Our target is a CBS domain-containing protein from Neobacillus cucumis, possibly just one domain of it: MTTVQDIMSKDVKVCTLHEPVTAAAKIMRDINCGSVPVCEDKKVVGMITDRDIVLNCVADEKNCSSIHCHEIMTSEVITCSPETDAHECARMMSENQIRRIPVVQNGELVGMCAIGDLATVDIHINEAGDALSHISQSLQ

Our starting binder is this nanobody: QVQLVESGGGLVQAGGSLRLSCAASGFISNIYLMAWYRQAPGKEREWVAAIIVLSGSIKYADSVKGRFTISRDNAKNTVYLQMNSLKPEDTAVYYCYVLSRNPYWGQGTQVTVSA

Computed backbone of the complex, before any changes:
Amino acid sequence: MTTVQDIMSKDVKVCTLHEPVTAAAKIMRDINCGSVPVCEDKKVVGMITDRDIVLNCVADEKNCSSIHCHEIMTSEVITCSPETDAHECARMMSENQIRRIPVVQNGELVGMCAIGDLATVDIHINEAGDALSHISQSLQ
Amino acid sequence: QVQLVESGGGLVQAGGSLRLSCAASGFISNIYLMAWYRQAPGKEREWVAAIIVLSGSIKYADSVKGRFTISRDNAKNTVYLQMNSLKPEDTAVYYCYVLSRNPYWGQGTQVTVSA
């Protein structure tokens, strides 16, 4: 059984509640991702997506450097644990239509599992894993 | 339906002081952040001061640093803004903001600073 701990990234780029939205956007550009966790003291308190920024800042012609992450983030965050089975994590991504899931242990952020991490998992992963591997290659 | 209610606004002369209070009509659990915003006529609402509850950090906008002090009463989930050395440019409606799983906004209290 491959767990999330076996495949997750431990160097997680995050923003904080009071950082400007542009800080999240720069992380997205720098690591080529569409979502960034919002954290305080290692606790995940929200997620910011490129869609959130477009719809809630850019479309309203707001100054994104003066808007803080907590103002546009989604506070209902899908997370998993280090012990979560990799197939279950893949199912969670598919069901919630997300490509990155924060990994939380004892209330603290310990990693990030991305769809690309699942694509590199052992070829013995079932059909759901094969589909995610194909999707990851096409989306990155 | 929890509501935030601000009080303590009013008319004051430049150089004066006011203390704003914000109280919730009910219980709010797991508060992440408490803040004050303000909106002057014809301007966008702007952030003034914040307490990051999880870390204990306190932040101020540059325009109010050294003059305003944000504080809270943990037992009551009440947030305060002590405003000293007030200037006419501080004239605005001041809004209380509390973030937990959901954001909560007060209806605002008017602060008017006369020259």

The site mixes greasy and polar groups. On the target we have helical His70, Glu71 and Ile72, strand residues Glu40, Lys43 and Val45, and loop residues including Leu17, His18, Asp41, His68, Met73, Ser75 and Glu76. Nanobody positions are counted straight along the chain, with no antibody numbering scheme. All the structures and binding outcomes here come from computation, not experiment. Each round mutates the best design so far, the template, and is judged against it.

We begin with L99V, in CDR3, and the association with the target seems, in the model, to deteriorate. The binder's Leu99 lies against the target's His70, while the valine variant finds no reliable binding arrangement. Valine is a carbon shorter and may leave a gap in these surroundings, though we have no new contacts to inspect.

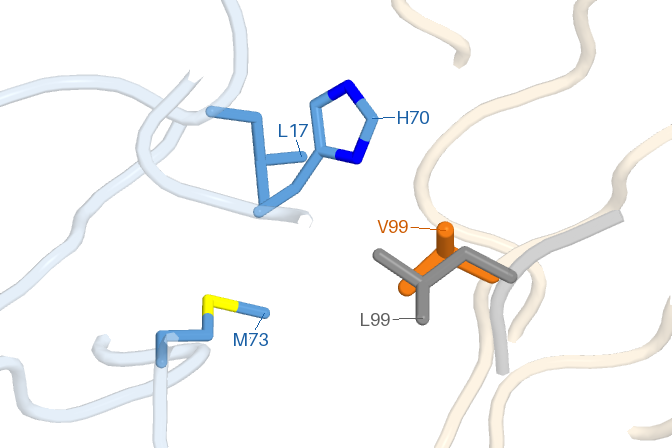
L99V near the target's Leu17, His70 and Met73, with the old side chain gray, the new one orange and target residues blue. Only one of the repeated predictions is pictured each time, with dashes for its possible hydrogen bonds; the text goes by what most predictions agree on, which may be fewer bonds.

In round two, Y97Q and L99P together render the binder less potent at binding, by prediction. Both original CDR3 residues press on the target's His70, and Tyr97 also hydrogen-bonds to it. Glutamine gives up the ring, and proline constrains the backbone. The variant cannot be placed with confidence, and either mutation could be responsible.

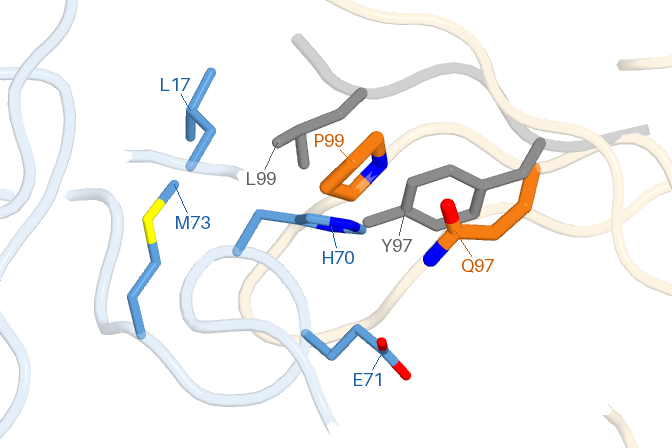
Y97Q and L99P laid onto the earlier pose, near the target's Leu17, His70, Glu71 and Met73.

Round three pairs L54Y with Y97R, and the computed verdict is unfavorable. Leu54, in CDR2, rests on the target's Glu40 and becomes a bulky aromatic, while the ring that meets the target's His70 becomes a flexible, charged chain. Again the placement is uncertain, so we cannot divide the blame.

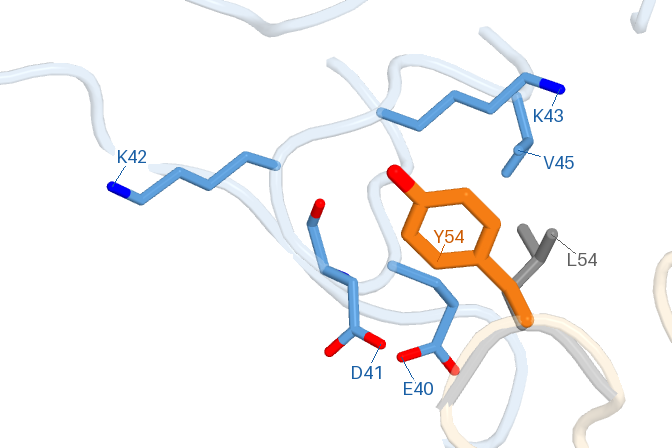
L54Y, with the variant laid onto the earlier pose, near the target's Glu40, Asp41, Lys43 and Val45.

Next comes P103K, in CDR3, and binding-wise this variant is predicted to be greatly improved. The proline makes no lasting contact with the target. Lysine hydrogen-bonds to the backbone of the target's Glu71 and Met73. Its long chain ends in a charged hydrogen-bond donor, well suited to exposed carbonyl oxygens, which probably explains the gain. Lys103 enters the template.

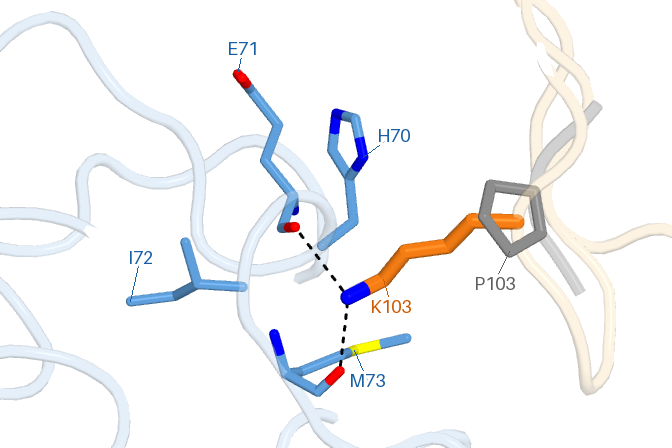
P103K beside the target's His70, Glu71, Ile72 and Met73.

Once L54R is made, in round five, the modelled interaction is undermined. You might expect arginine to pair with the target's Glu40, but it leaves the leucine's contact there and lies against the target's Lys43. Lost packing and a neighbor of like charge may both contribute. We keep the leucine.

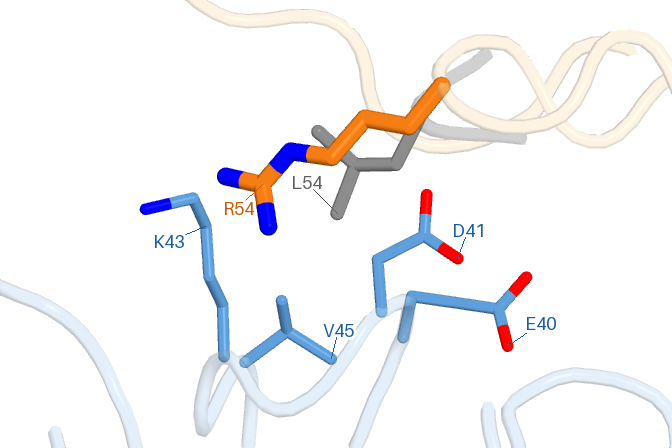
L54R among the target's Glu40, Asp41, Lys43 and Val45.

Should Y32F and L99S be adopted, the target is expected to be held more weakly. In CDR1, Phe32 keeps the tyrosine's contact with the target's Val45 and adds Met73. But where Leu99 now covers the target's His70 and Met73, little serine only grazes them, and the binder's Lys103 loses its bond to the Glu71 backbone. There are gains too: the binder's Tyr97 bonds to the target's His70 backbone, and its Arg101 forms a salt bridge with Glu76. Apparently these do not compensate, though neither mutation is isolated here.

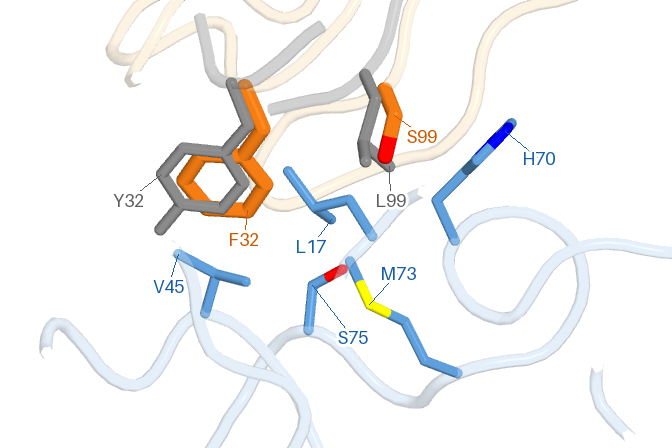
Y32F and L99S with the target's Leu17, Val45, His70, Met73 and Ser75.

With L54I, in round seven, the computed association seems to improve. Leucine and isoleucine both lie against the target's Glu40, so the contacts do not explain the difference. Isoleucine is the same size but branches closer to the backbone, which might give a better fit. Ile54 joins Lys103 in the template.

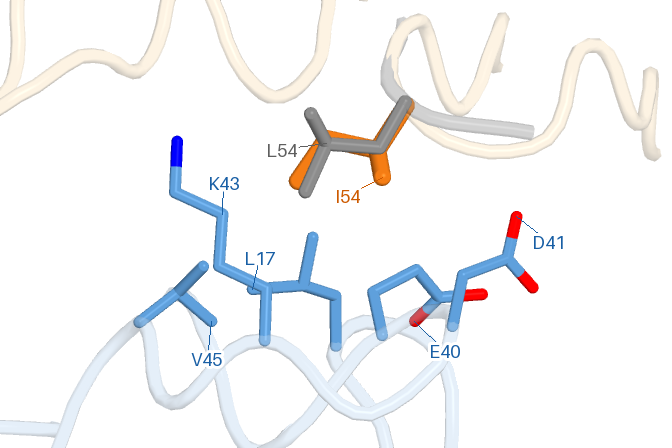
L54I near the target's Leu17, Glu40, Asp41, Lys43 and Val45.

I54F with K103R renders the binder less potent in the prediction. Phenylalanine leaves the target's Glu40 and only brushes Asp41 and Lys43. Arginine keeps the bond to the target's Met73 backbone, but trades lysine's bond and packing at Glu71 for a bond to the His70 backbone. The binder's Leu99 also slips off Met73. Either mutation could account for the decline.

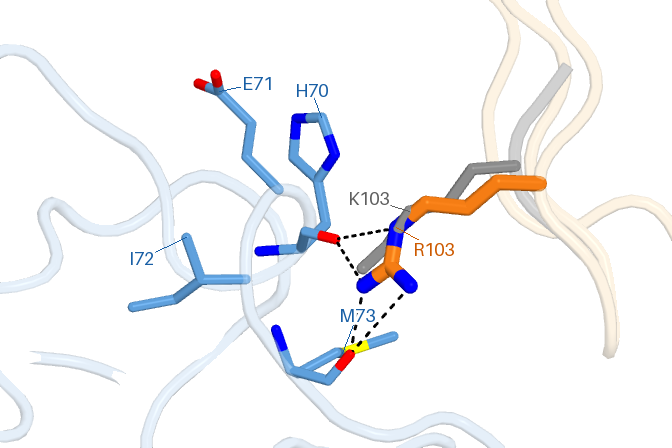
K103R beside the target's His70, Glu71, Ile72 and Met73.

For S55Y, in round nine, the computed verdict is strongly unfavorable. The binder's Ser55, in CDR2, only skims the target's Glu40 and Asp41, so you might see space to fill. With tyrosine, however, the model settles on no dependable complex. Perhaps this acidic edge has no room for a large ring.

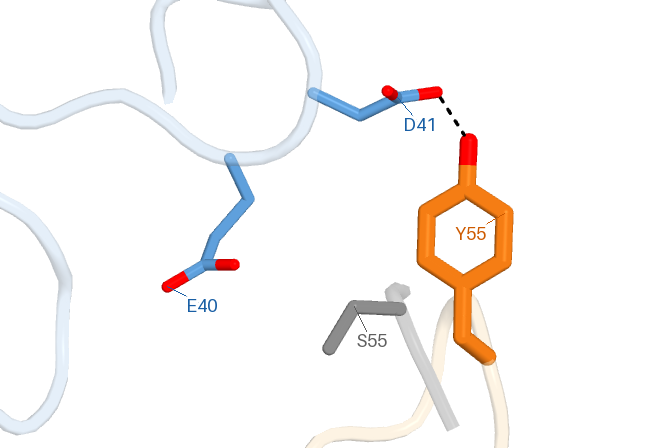
S55Y next to the target's Glu40 and Asp41.

Now we take Y32F alone, and binding-wise the variant is predicted to be impaired. The ring stays on the target's Val45, with only its hydroxyl gone. Around it, the binder's Ile54 reaches Val45 and the backbone of its Ser100 bonds to the target's Ser75, while its Leu99 loses Met73. These mixed shifts offer no clear explanation, and the tyrosine stays.

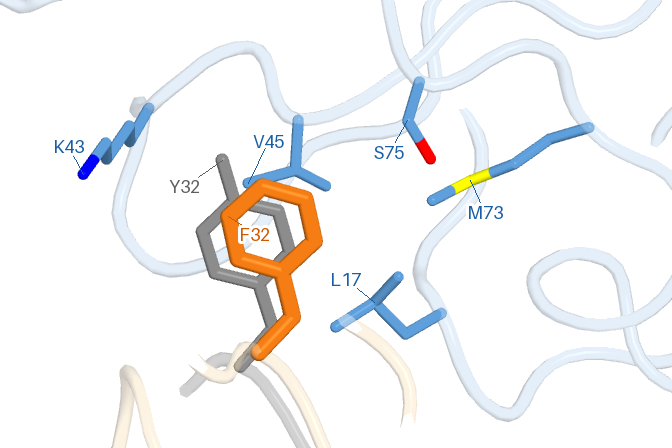
Y32F near the target's Leu17, Lys43, Val45, Met73 and Ser75.

Once I54R and L99V are made together, the predicted interaction is undermined. This time arginine does find an acid, leaving the target's Glu40 to form a salt bridge with Asp41. Valine makes only glancing contact with the target's His70 and Met73, where leucine sat firmly, and the binder's Tyr97 gains a bond to the His70 backbone. An exposed salt bridge competes with water, so it may be worth less than the packing given up.

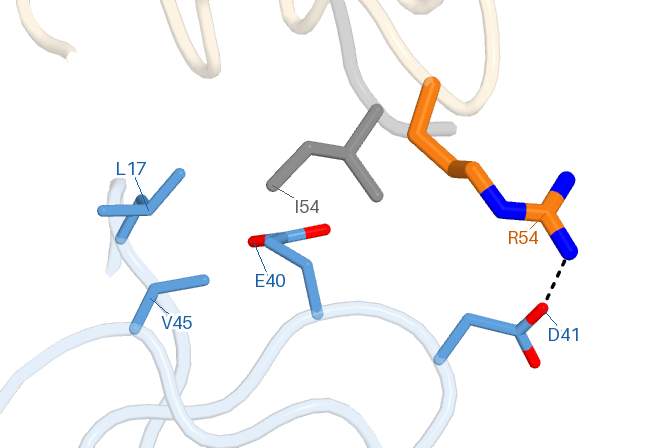
I54R near the target's Leu17, Glu40, Asp41 and Val45.

Should Y97F be adopted, in round twelve, the model has the target held more weakly. This is a clean comparison. Phenylalanine still lies against the target's His70, but it lacks the hydroxyl, and the hydrogen bond disappears. We can infer that the binder's Tyr97 contributes through both its ring and its polar tip.

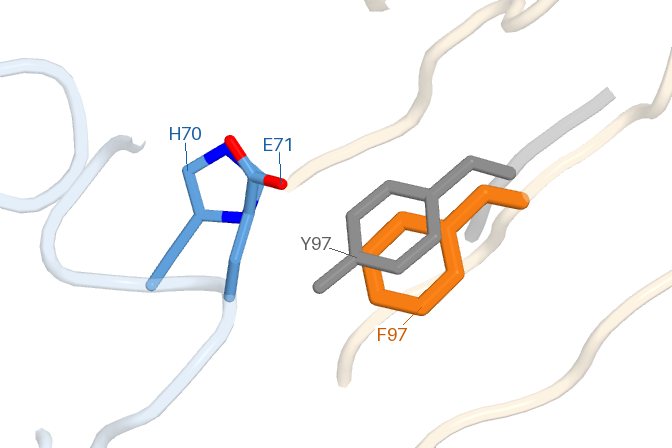
Y97F beside the target's His70 and Glu71.

With L33V and L99V, the modelled association seems to improve. In CDR1, Val33 keeps the leucine's contact with the target's His70 and adds Leu17. Val99 only skims the target's His70, Met73 and Ser75. Elsewhere, the binder's Tyr32 reaches Met73, its Ser55 meets Glu40 and its Ser100 backbone bonds to Ser75, although Lys103 loses its bond to the Glu71 backbone.

Remember that L99V fared worse alone, on an earlier template. Shortening both leucines may let the surfaces settle differently, but without L33V by itself we can only credit the pair. Both valines go forward.

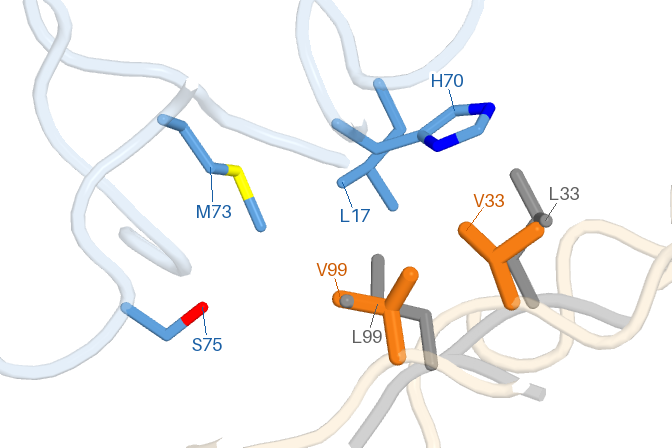
L33V and L99V with the target's Leu17, His70, Met73 and Ser75.

In round fourteen, Y32L and I52Y render the binder more potent, as predicted binding goes. Tyr32 has been touching the target's Leu17, Val45 and Met73, and leucine keeps only Val45. In CDR2, Ile52 has been resting on the target's Glu40, whereas tyrosine spans Leu17, His18 and His70 and hydrogen-bonds to His18. The binder's Ile54 adds Lys43, and its Ser55 comes off Glu40. A ring with a polar tip suits histidines, making Tyr52 a plausible source of the gain, but the mutations arrive together. Both enter the template.

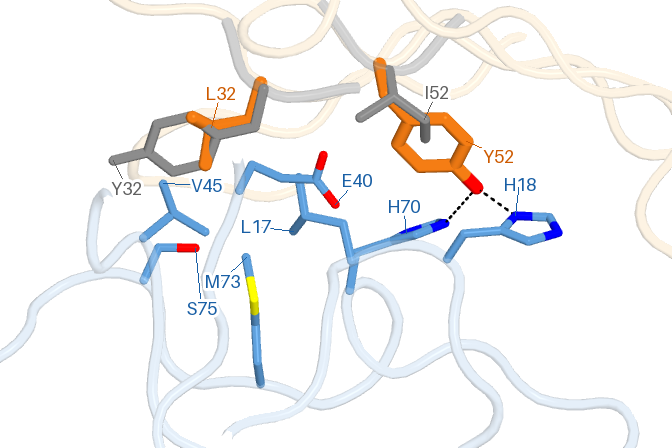
Y32L and I52Y with the target's Leu17, His18, Glu40, Val45, His70 and Met73.

For I54R on this template, the computed verdict is strongly unfavorable. Isoleucine lies against both Glu40 and Lys43 of the target, and arginine keeps only Glu40, with no salt bridge. Arginine has now fared worse here whichever neighbor it meets, suggesting that this position rewards compact packing more than charge.

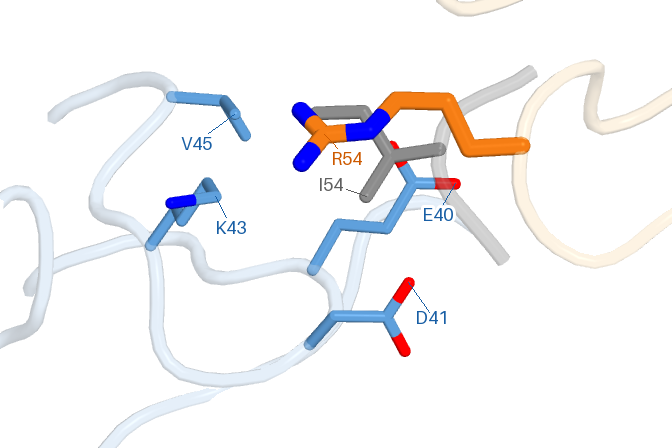
I54R among the target's Glu40, Asp41, Lys43 and Val45.

Then K59N, in CDR2: binding-wise, the variant is predicted to be essentially unchanged. Lysine and asparagine both rest against the target's His18, so neither the charge nor the extra length appears to matter much. With nothing gained, the template keeps Lys59.

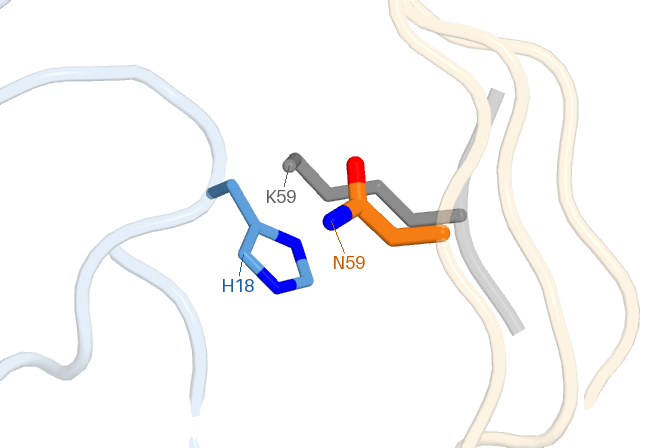
K59N beside the target's His18.

Once Y97P is made, the interaction is expected to be undermined. In this template the binder's Tyr97 lies on the target's His70 and hydrogen-bonds to its backbone. Proline has neither the reach nor a donor, and makes no persistent contact. The binder's Lys103 also loses the target's Ile72, so the effect seems to spread along CDR3.

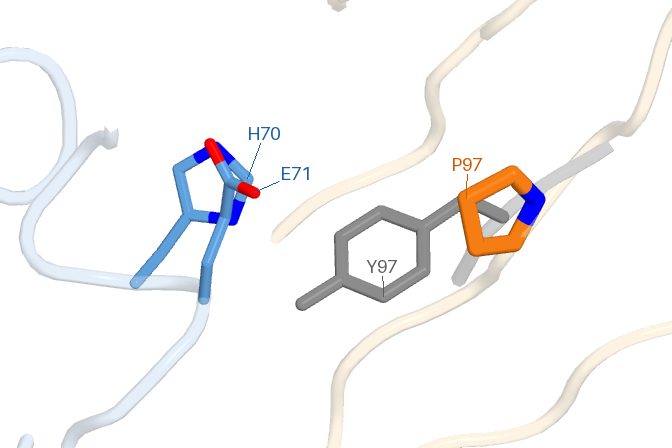
Y97P near the target's His70 and Glu71.

Should L32F and Y97R be adopted, the target is predicted to be held far more weakly. Phe32 meets the target's Val45 just as leucine does. Arg97, however, abandons the target's His70 and barely reaches Glu71. The binder's Lys103 loses its packing on Glu71 and Ile72, while its Ser55 regains Glu40. The contacts point toward position 97, though the phenylalanine may share the cost.

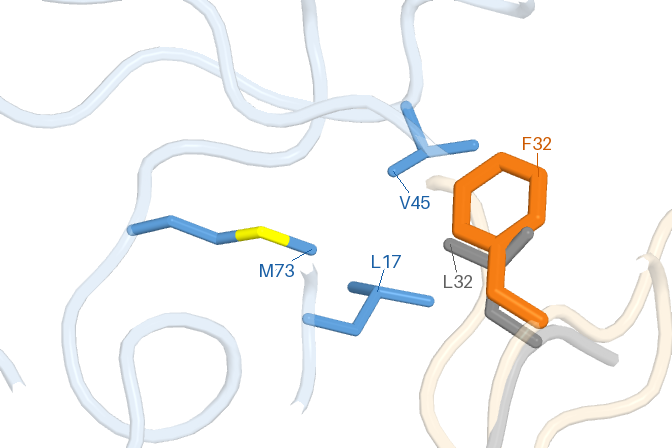
L32F near the target's Leu17, Val45 and Met73.

That leaves the round fourteen design as the best overall, carrying Y32L, L33V, I52Y, L54I, L99V and P103K. Its interface is modelled with confidence, and its predicted binding is far better than at the start.

Here is its sequence: QVQLVESGGGLVQAGGSLRLSCAASGFISNILVMAWYRQAPGKEREWVAAIYVISGSIKYADSVKGRFTISRDNAKNTVYLQMNSLKPEDTAVYYCYVVSRNKYWGQGTQVTVSA

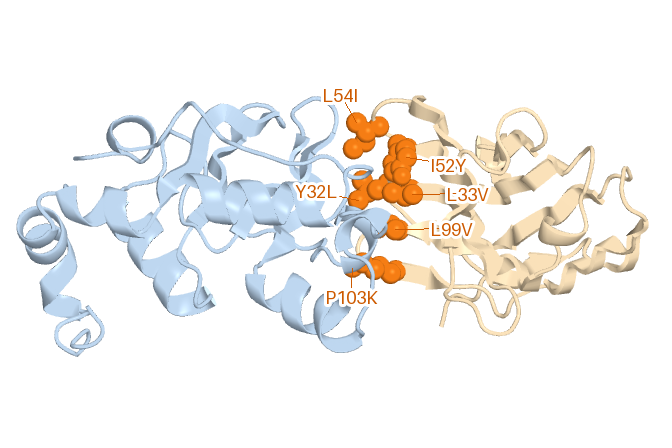
The whole final complex, with the target pale blue, the binder pale orange and side chains that differ from the start as orange spheres.

So what does this target want? The predictions favor a binder that surrounds the target's His70 and His18 with rings able to hydrogen-bond. That means tyrosine at binder position 97, where every variant with a replacement fared worse, and tyrosine at 52, supported in combination with Leu32. They favor lysine at 103, the one large gain from a single mutation, lying along the target's Glu71 and Ile72 and bonding to the Met73 backbone.

Around these, they favor modest aliphatic side chains: Leu32 on the target's Val45, Val33 on Leu17 and His70, and Ile54 on Glu40 and Lys43. Serine suits binder position 55, and in the final model it hydrogen-bonds to the target's Glu40. Position 59 accepts lysine or asparagine. The framework's Tyr37 meets the target's Glu71 and its Trp47 meets His18 and His68, while Ser100 and Arg101 of CDR3 reach Ser75 and Glu76, though none of these four binder residues was varied.

The predictions argue against arginine at 54, however inviting the nearby acids look, and against large rings at 54 or 55, with the evidence at 54 coming only from paired mutations. They also discourage phenylalanine at 32, and shortening Leu99 without the accompanying valine at 33. On this surface, the models favor close fit and well-placed hydrogen bonds over added bulk or an exposed salt bridge.